# A minibinder against a Gemmatimonadota antibiotic biosynthesis monooxygenase

The surface covered on this antibiotic biosynthesis monooxygenase, from a Gemmatimonadota bacterium, consists of two helical stretches, the proline-containing loop between them, and neighbouring strands and loops. The binder is a three-helix protein of 65 residues.

Target sequence: MRSRPLHSEGSSSSRRRCLAITRINQFQAKPGEAAALREFLRSVIGLIRDAPGCRSCELLSQHDDPTRLAIIEVWDSIDAHQAAASGIPPTLLKRAQTLFAGPAQGAYYDPVSEEATHD

Starting binder: LSIPPSASYYLFQNTPAGRQAERVVDLYDEYERTGGDPRIRAEFIAAREIFYRLAEREERERRAQ

The binder's first helix runs past target Gln82, Ala85, Ile88, Pro90 and Leu93. Its second meets target Thr91 and Lys94, and its third reaches target Ile78 and Asp79. All structures and binding outcomes here are predicted, not measured. Each trial mutates the reference, meaning the best design so far, which at first is the starting binder.

## 1. Pro5→Ser

Binder Pro5, early in the first helix, only grazes target Ser86. With serine there, predicted binding is essentially unchanged, and the reference stays. The new residue makes the same marginal contact, suggesting that the proline ring contributes little here.

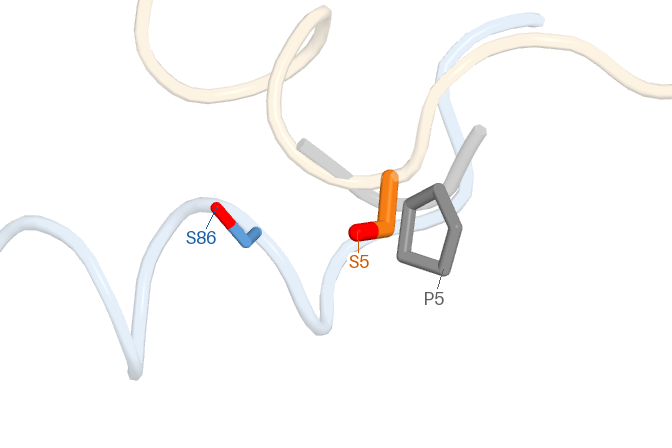
Pro5→Ser beside target Ser86, with the old side chain gray, the new one orange and the target's residues blue. Here and below, any dashes link polar atoms that lie close in one sampled model; the text follows the consensus of the predictions, so the two can differ.

## 2. Glu22→Asp/Arg62→Gln

Binder Glu22, in the second helix, rests against target Lys94. In the third helix, binder Arg62 lies against target Ile78, forms a salt bridge with Asp79 and hydrogen-bonds to Gln82. The pair leaves predicted binding about level and is not kept. Asp22 forms a salt bridge with target Lys94, while Gln62 retains only a light touch on Ile78. One change may offset the other, but neither is tested alone.

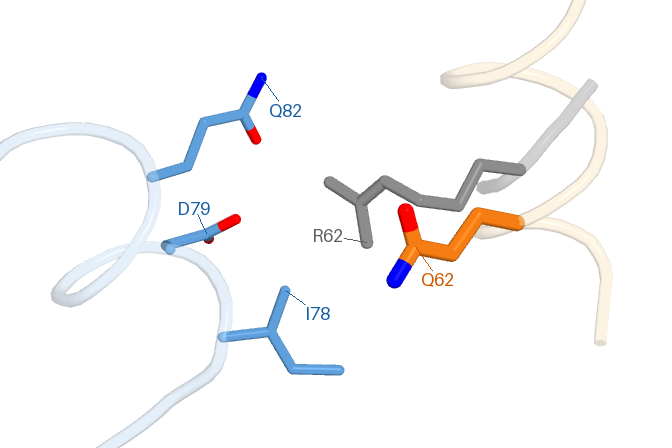
Arg62→Gln with target Ile78, Asp79 and Gln82.

## 3. Ser8→Ile

Ser8, in the binder's first helix, sits against target Ile88 and hydrogen-bonds to its backbone. Isoleucine brings a large predicted loss, so serine stays. The variant cannot be placed reliably on the target. Isoleucine has no hydroxyl to make the bond, and its branched side chain probably crowds the target loop.

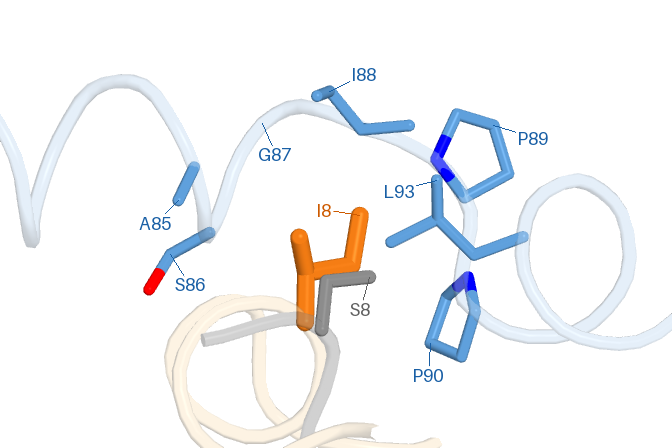
Ser8→Ile, laid onto the reference pose, with target Ala85 through Pro90 and Leu93.

## 4. Ser8→Leu

Leucine now replaces the same binder serine, the partner of the target's Ile88 backbone. Predicted binding is sharply reduced, and the mutation is dropped. Again no dependable binding arrangement emerges. Moving the branch point outward does not help, so the likely problem is added bulk, the missing hydroxyl, or both.

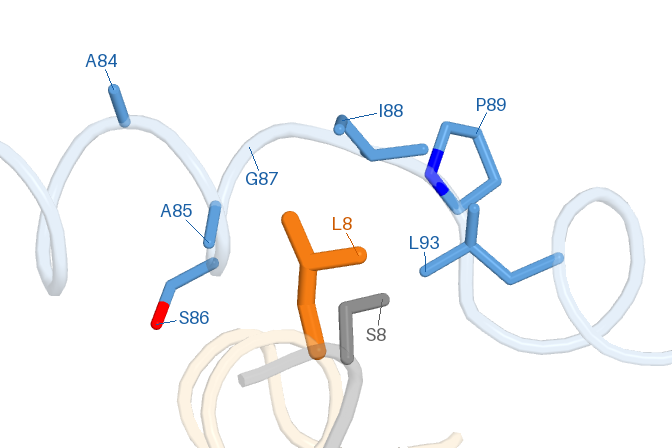
Ser8→Leu, laid onto the reference pose, with target Ala84 through Pro89 and Leu93.

## 5. Arg62→Lys

This mutation retains the positive charge of binder Arg62, which contacts target Ile78, Asp79 and Gln82. The result is a predicted loss, and arginine remains. The modelled complex is too uncertain to read contacts from. Charge alone seems insufficient, perhaps because arginine's longer reach and broad guanidinium group serve several partners at once. Glutamine was tolerated here, but alongside a possibly compensating mutation.

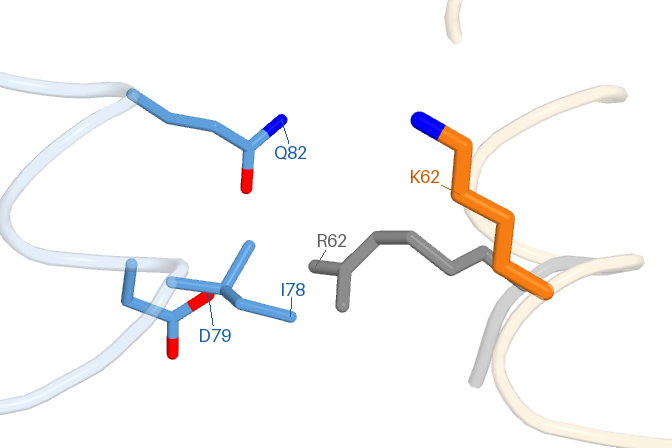
Arg62→Lys, laid onto the reference pose, with target Ile78, Asp79 and Gln82.

## 6. Ile3→Thr/Arg62→Asn

Ile3, in the binder's opening loop, leans on target Pro90, while binder Arg62 spans target Ile78, Asp79 and Gln82. Together the mutations reduce predicted binding, and neither is retained. The binder has no clear placement. Threonine offers less nonpolar surface and asparagine is short and uncharged, so either could be responsible.

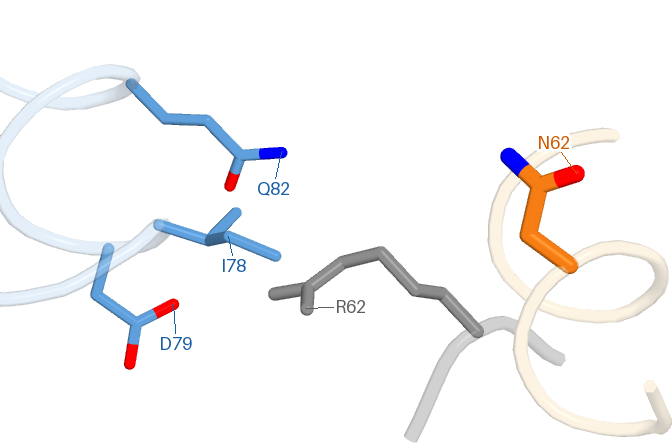
Arg62→Asn with target Ile78, Asp79 and Gln82.

## 7. Ser6→Leu

Binder Ser6, in the first helix, just brushes target Ser86. Leucine improves predicted binding, and this variant becomes the reference. Leu6 lies against target Gln82, plausibly covering surface that serine cannot reach. Elsewhere, the backbone of binder Phe12 gains a hydrogen bond to target Arg23, while binder Arg62 loses its bond to Gln82.

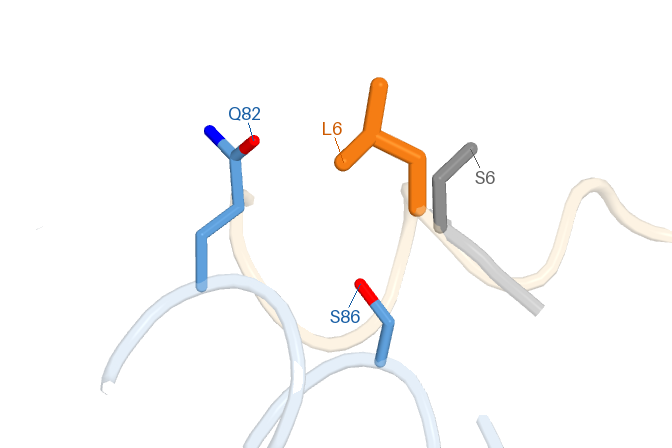
Ser6→Leu with target Gln82 and Ser86.

## 8. Ala7→Pro

In the current reference, binder Ala7 makes only glancing contact with target Pro90. Proline causes a large predicted loss and is set aside. With no trustworthy pose, contacts cannot explain this. Proline's ring and missing amide hydrogen may disturb the first helix right beside binder Ser8.

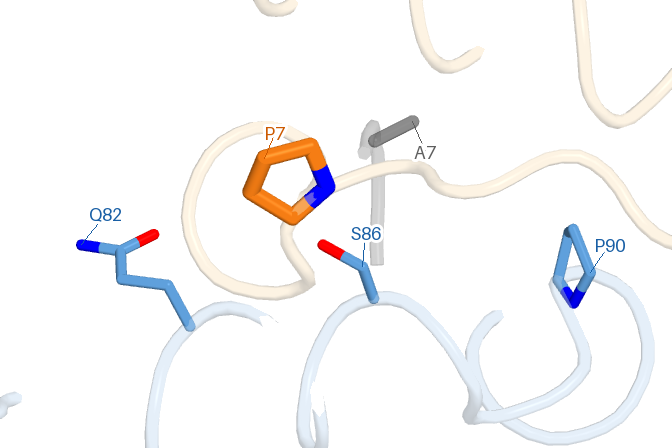
Ala7→Pro with target Gln82, Ser86 and Pro90.

## 9. Asn14→Ala

Asn14, in the loop after the binder's first helix, hydrogen-bonds to Gln105 on a target strand. Predicted binding is much the same with alanine, so the reference holds. Ala14 has no persistent target contact. The lost bond is apparently worth little, perhaps because water satisfies these polar groups about as well.

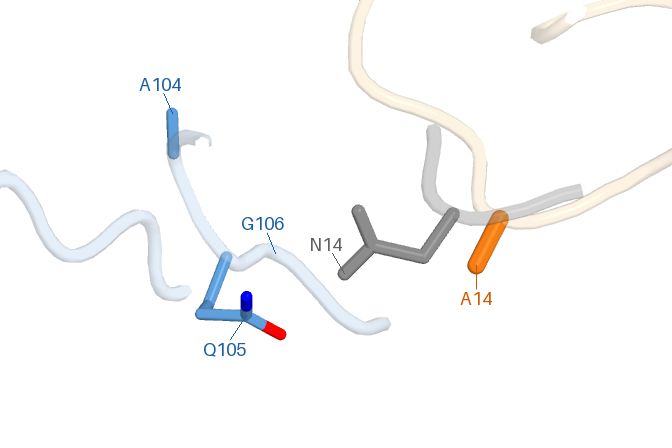
Asn14→Ala with target Ala104, Gln105 and Gly106.

## 10. Ile3→Ser/Asp29→Ile

Binder Ile3 rests on target Pro90, and binder Asp29, in the second helix, scarcely reaches target Thr91 and Lys94. Predicted binding is greatly reduced, and both mutations are discarded. Ile29 does settle against Thr91 and Lys94, but Ser3 nearly loses Pro90. Binder Leu6 also leaves target Gln82, and the bond from binder Phe12 to target Arg23 disappears. Uncovering Pro90 may loosen the first helix, although removing a negative charge near Lys94 could also matter.

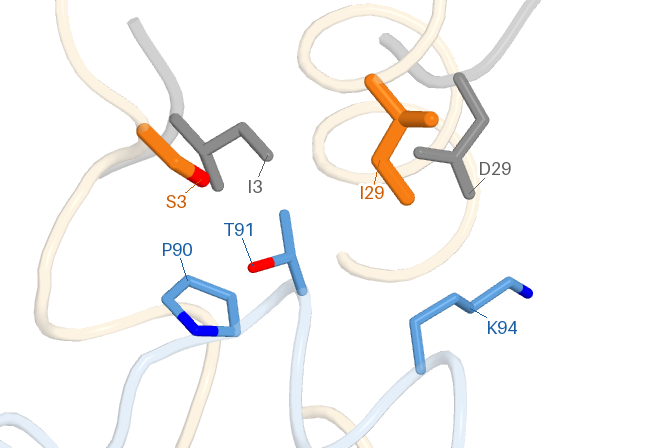
Ile3→Ser/Asp29→Ile with target Pro90, Thr91 and Lys94.

## 11. Asp26→Lys

Asp26, in the binder's second helix, forms a salt bridge with target Lys94. Reversing its charge leaves predicted binding effectively unchanged, and aspartate stays. Lys26 makes no lasting contact with the target. The flexible side chain may simply turn toward solvent, and this salt bridge appears dispensable.

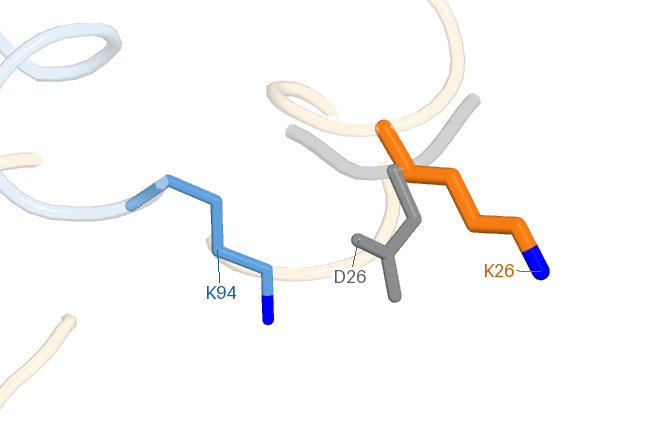
Asp26→Lys with target Lys94.

## 12. Phe12→Met

Binder Phe12, late in the first helix, contacts target Leu93 and Ala104, and its backbone hydrogen-bonds to Arg23. Methionine gives a predicted gain and joins the reference. Met12 keeps target Leu93 and reaches Phe27, giving up the Ala104 and Arg23 contacts. A flexible nonpolar chain probably fits this hydrophobic patch better than a rigid ring.

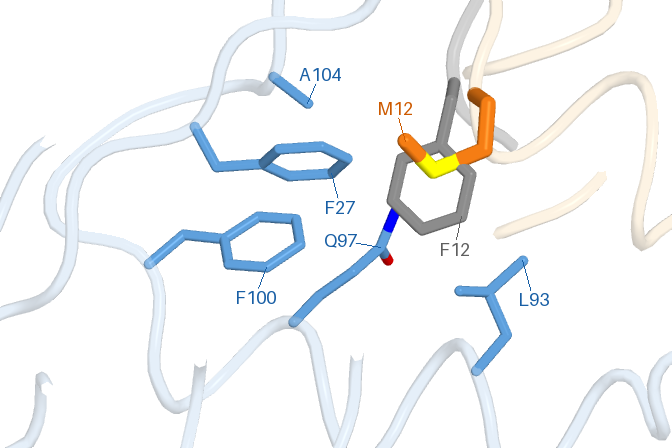
Phe12→Met with target Phe27, Leu93, Gln97, Phe100 and Ala104.

## 13. Ile3→Val

Valine trims one carbon from binder Ile3, which sits on target Pro90. There is no appreciable change in predicted binding, and isoleucine is retained. Val3 still covers Pro90, and binder Val25 now touches it too. A slightly smaller hydrophobic residue seems sufficient.

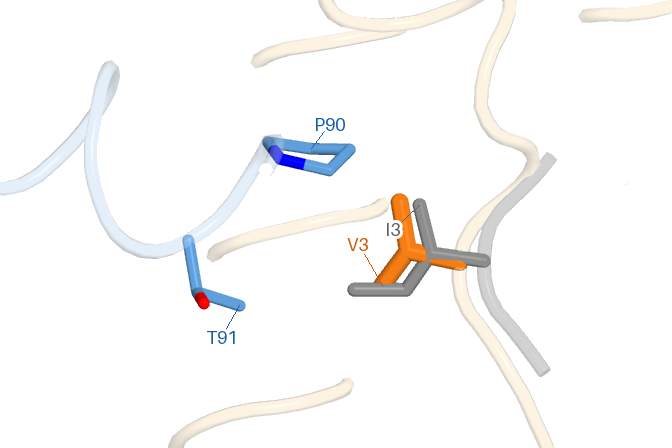
Ile3→Val with target Pro90 and Thr91.

## 14. Leu6→Asn

Binder Leu6, lying against target Gln82, is exchanged for a polar residue of similar size. Predicted binding is reduced, so leucine stays. Asn6 merely skims target Ser86, and binder Pro5 loses the close contact it has with that serine in the reference. This suggests that leucine's nonpolar character matters, beyond its size.

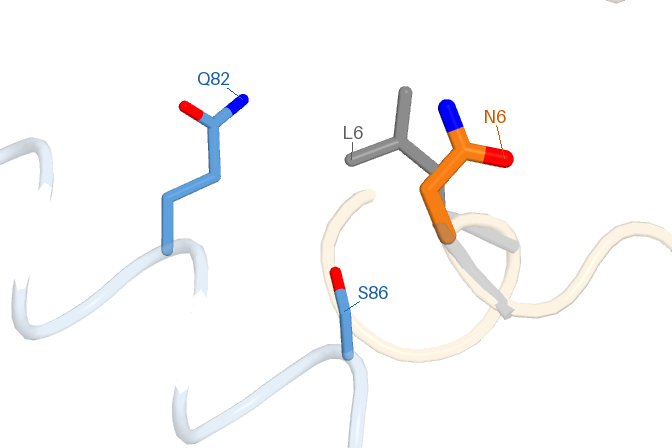
Leu6→Asn with target Gln82 and Ser86.

## 15. Glu22→Tyr/Asp29→Glu

Both positions lie on the binder's second helix, where Glu22 contacts target Lys94 and Asp29 only just meets target Thr91. The combination improves predicted binding and is carried forward. Tyr22 lies against Lys94, while Glu29 contacts Thr91 and forms a salt bridge with Lys94. Binder Val25 and Asp26 gain packing against target Pro90 and Lys94 respectively, and binder Ala7 loses its contact with Pro90. Glutamate's extra reach and tyrosine's broad face against the lysine chain are both plausible benefits, but their contributions cannot be separated.

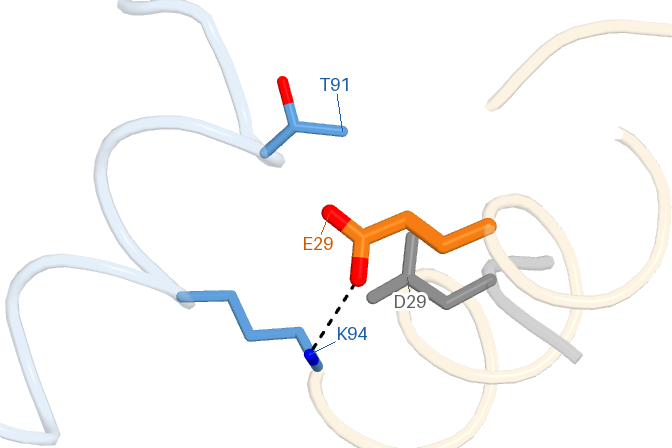
Asp29→Glu with target Thr91 and Lys94.

## 16. Pro5→Phe/Leu6→Ser

Binder Pro5 rests on target Ser86, and binder Leu6 on target Gln82. Changing both produces a predicted loss, leaving the reference in place. Phe5 maintains the Ser86 contact, but Ser6 only grazes Ser86 and no longer covers Gln82. Binder Ser8 gains contact with target Ser86, and binder Tyr9 a hydrogen bond to Gln82. Losing leucine is the likely cause, given the other results at position 6, though phenylalanine may contribute.

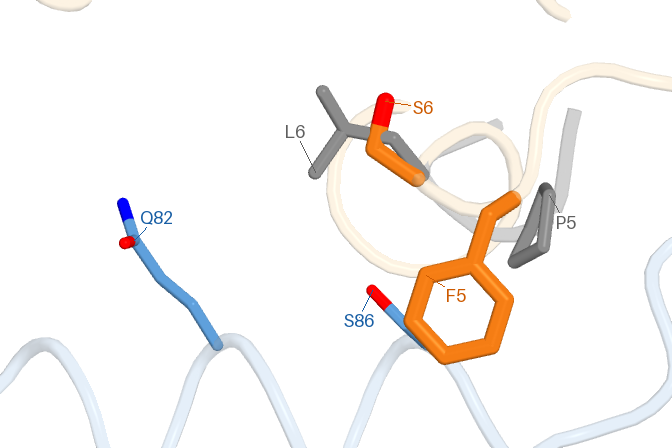
Pro5→Phe/Leu6→Ser with target Gln82 and Ser86.

## The final design and what the target wants

The best design in the series comes from trial 15 and carries Ser6→Leu/Phe12→Met/Glu22→Tyr/Asp29→Glu. Its predicted binding is greatly improved over the start, and its interface is modelled with confidence.

Final binder: LSIPPLASYYLMQNTPAGRQAYRVVDLYEEYERTGGDPRIRAEFIAAREIFYRLAEREERERRAQ

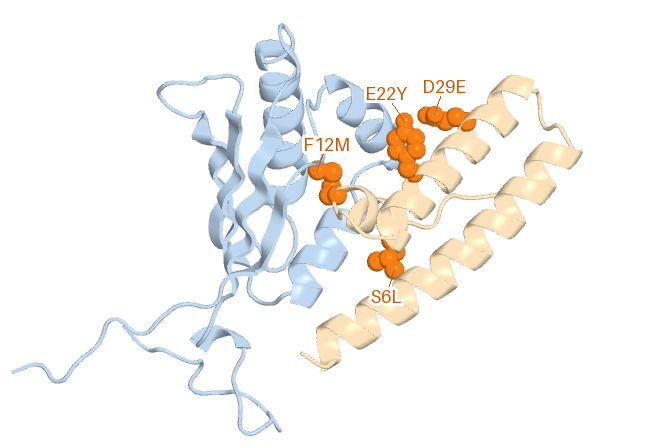
The whole final complex, with the target pale blue, the binder pale orange and side chains that differ from the start as orange spheres.

The clearest preferences lie along the binder's first helix. The predictions favor a small hydrogen-bonding serine at position 8 against the target's Ile88 backbone, a nonpolar leucine at 6 over target Gln82, and a flexible methionine at 12, which in the final model contacts target Phe27 and Phe100. Binder Tyr9, Leu11 and Val25 also line the interface, but are not varied.

Around that helix, the predictions favor isoleucine or valine at binder position 3 over target Pro90, and arginine at 62 beside target Ile78 and Asp79. Near target Lys94, they favor binder Tyr22 and Glu29 as a pair. Binder positions 5, 14 and 26 tolerate the single mutations tried, even where a hydrogen bond or salt bridge is lost.

The predictions argue most strongly against bulky hydrophobic residues at binder position 8, proline at 7, and serine at 3 combined with isoleucine at 29. They also disfavor serine or asparagine at 6, and lysine as a stand-in for Arg62.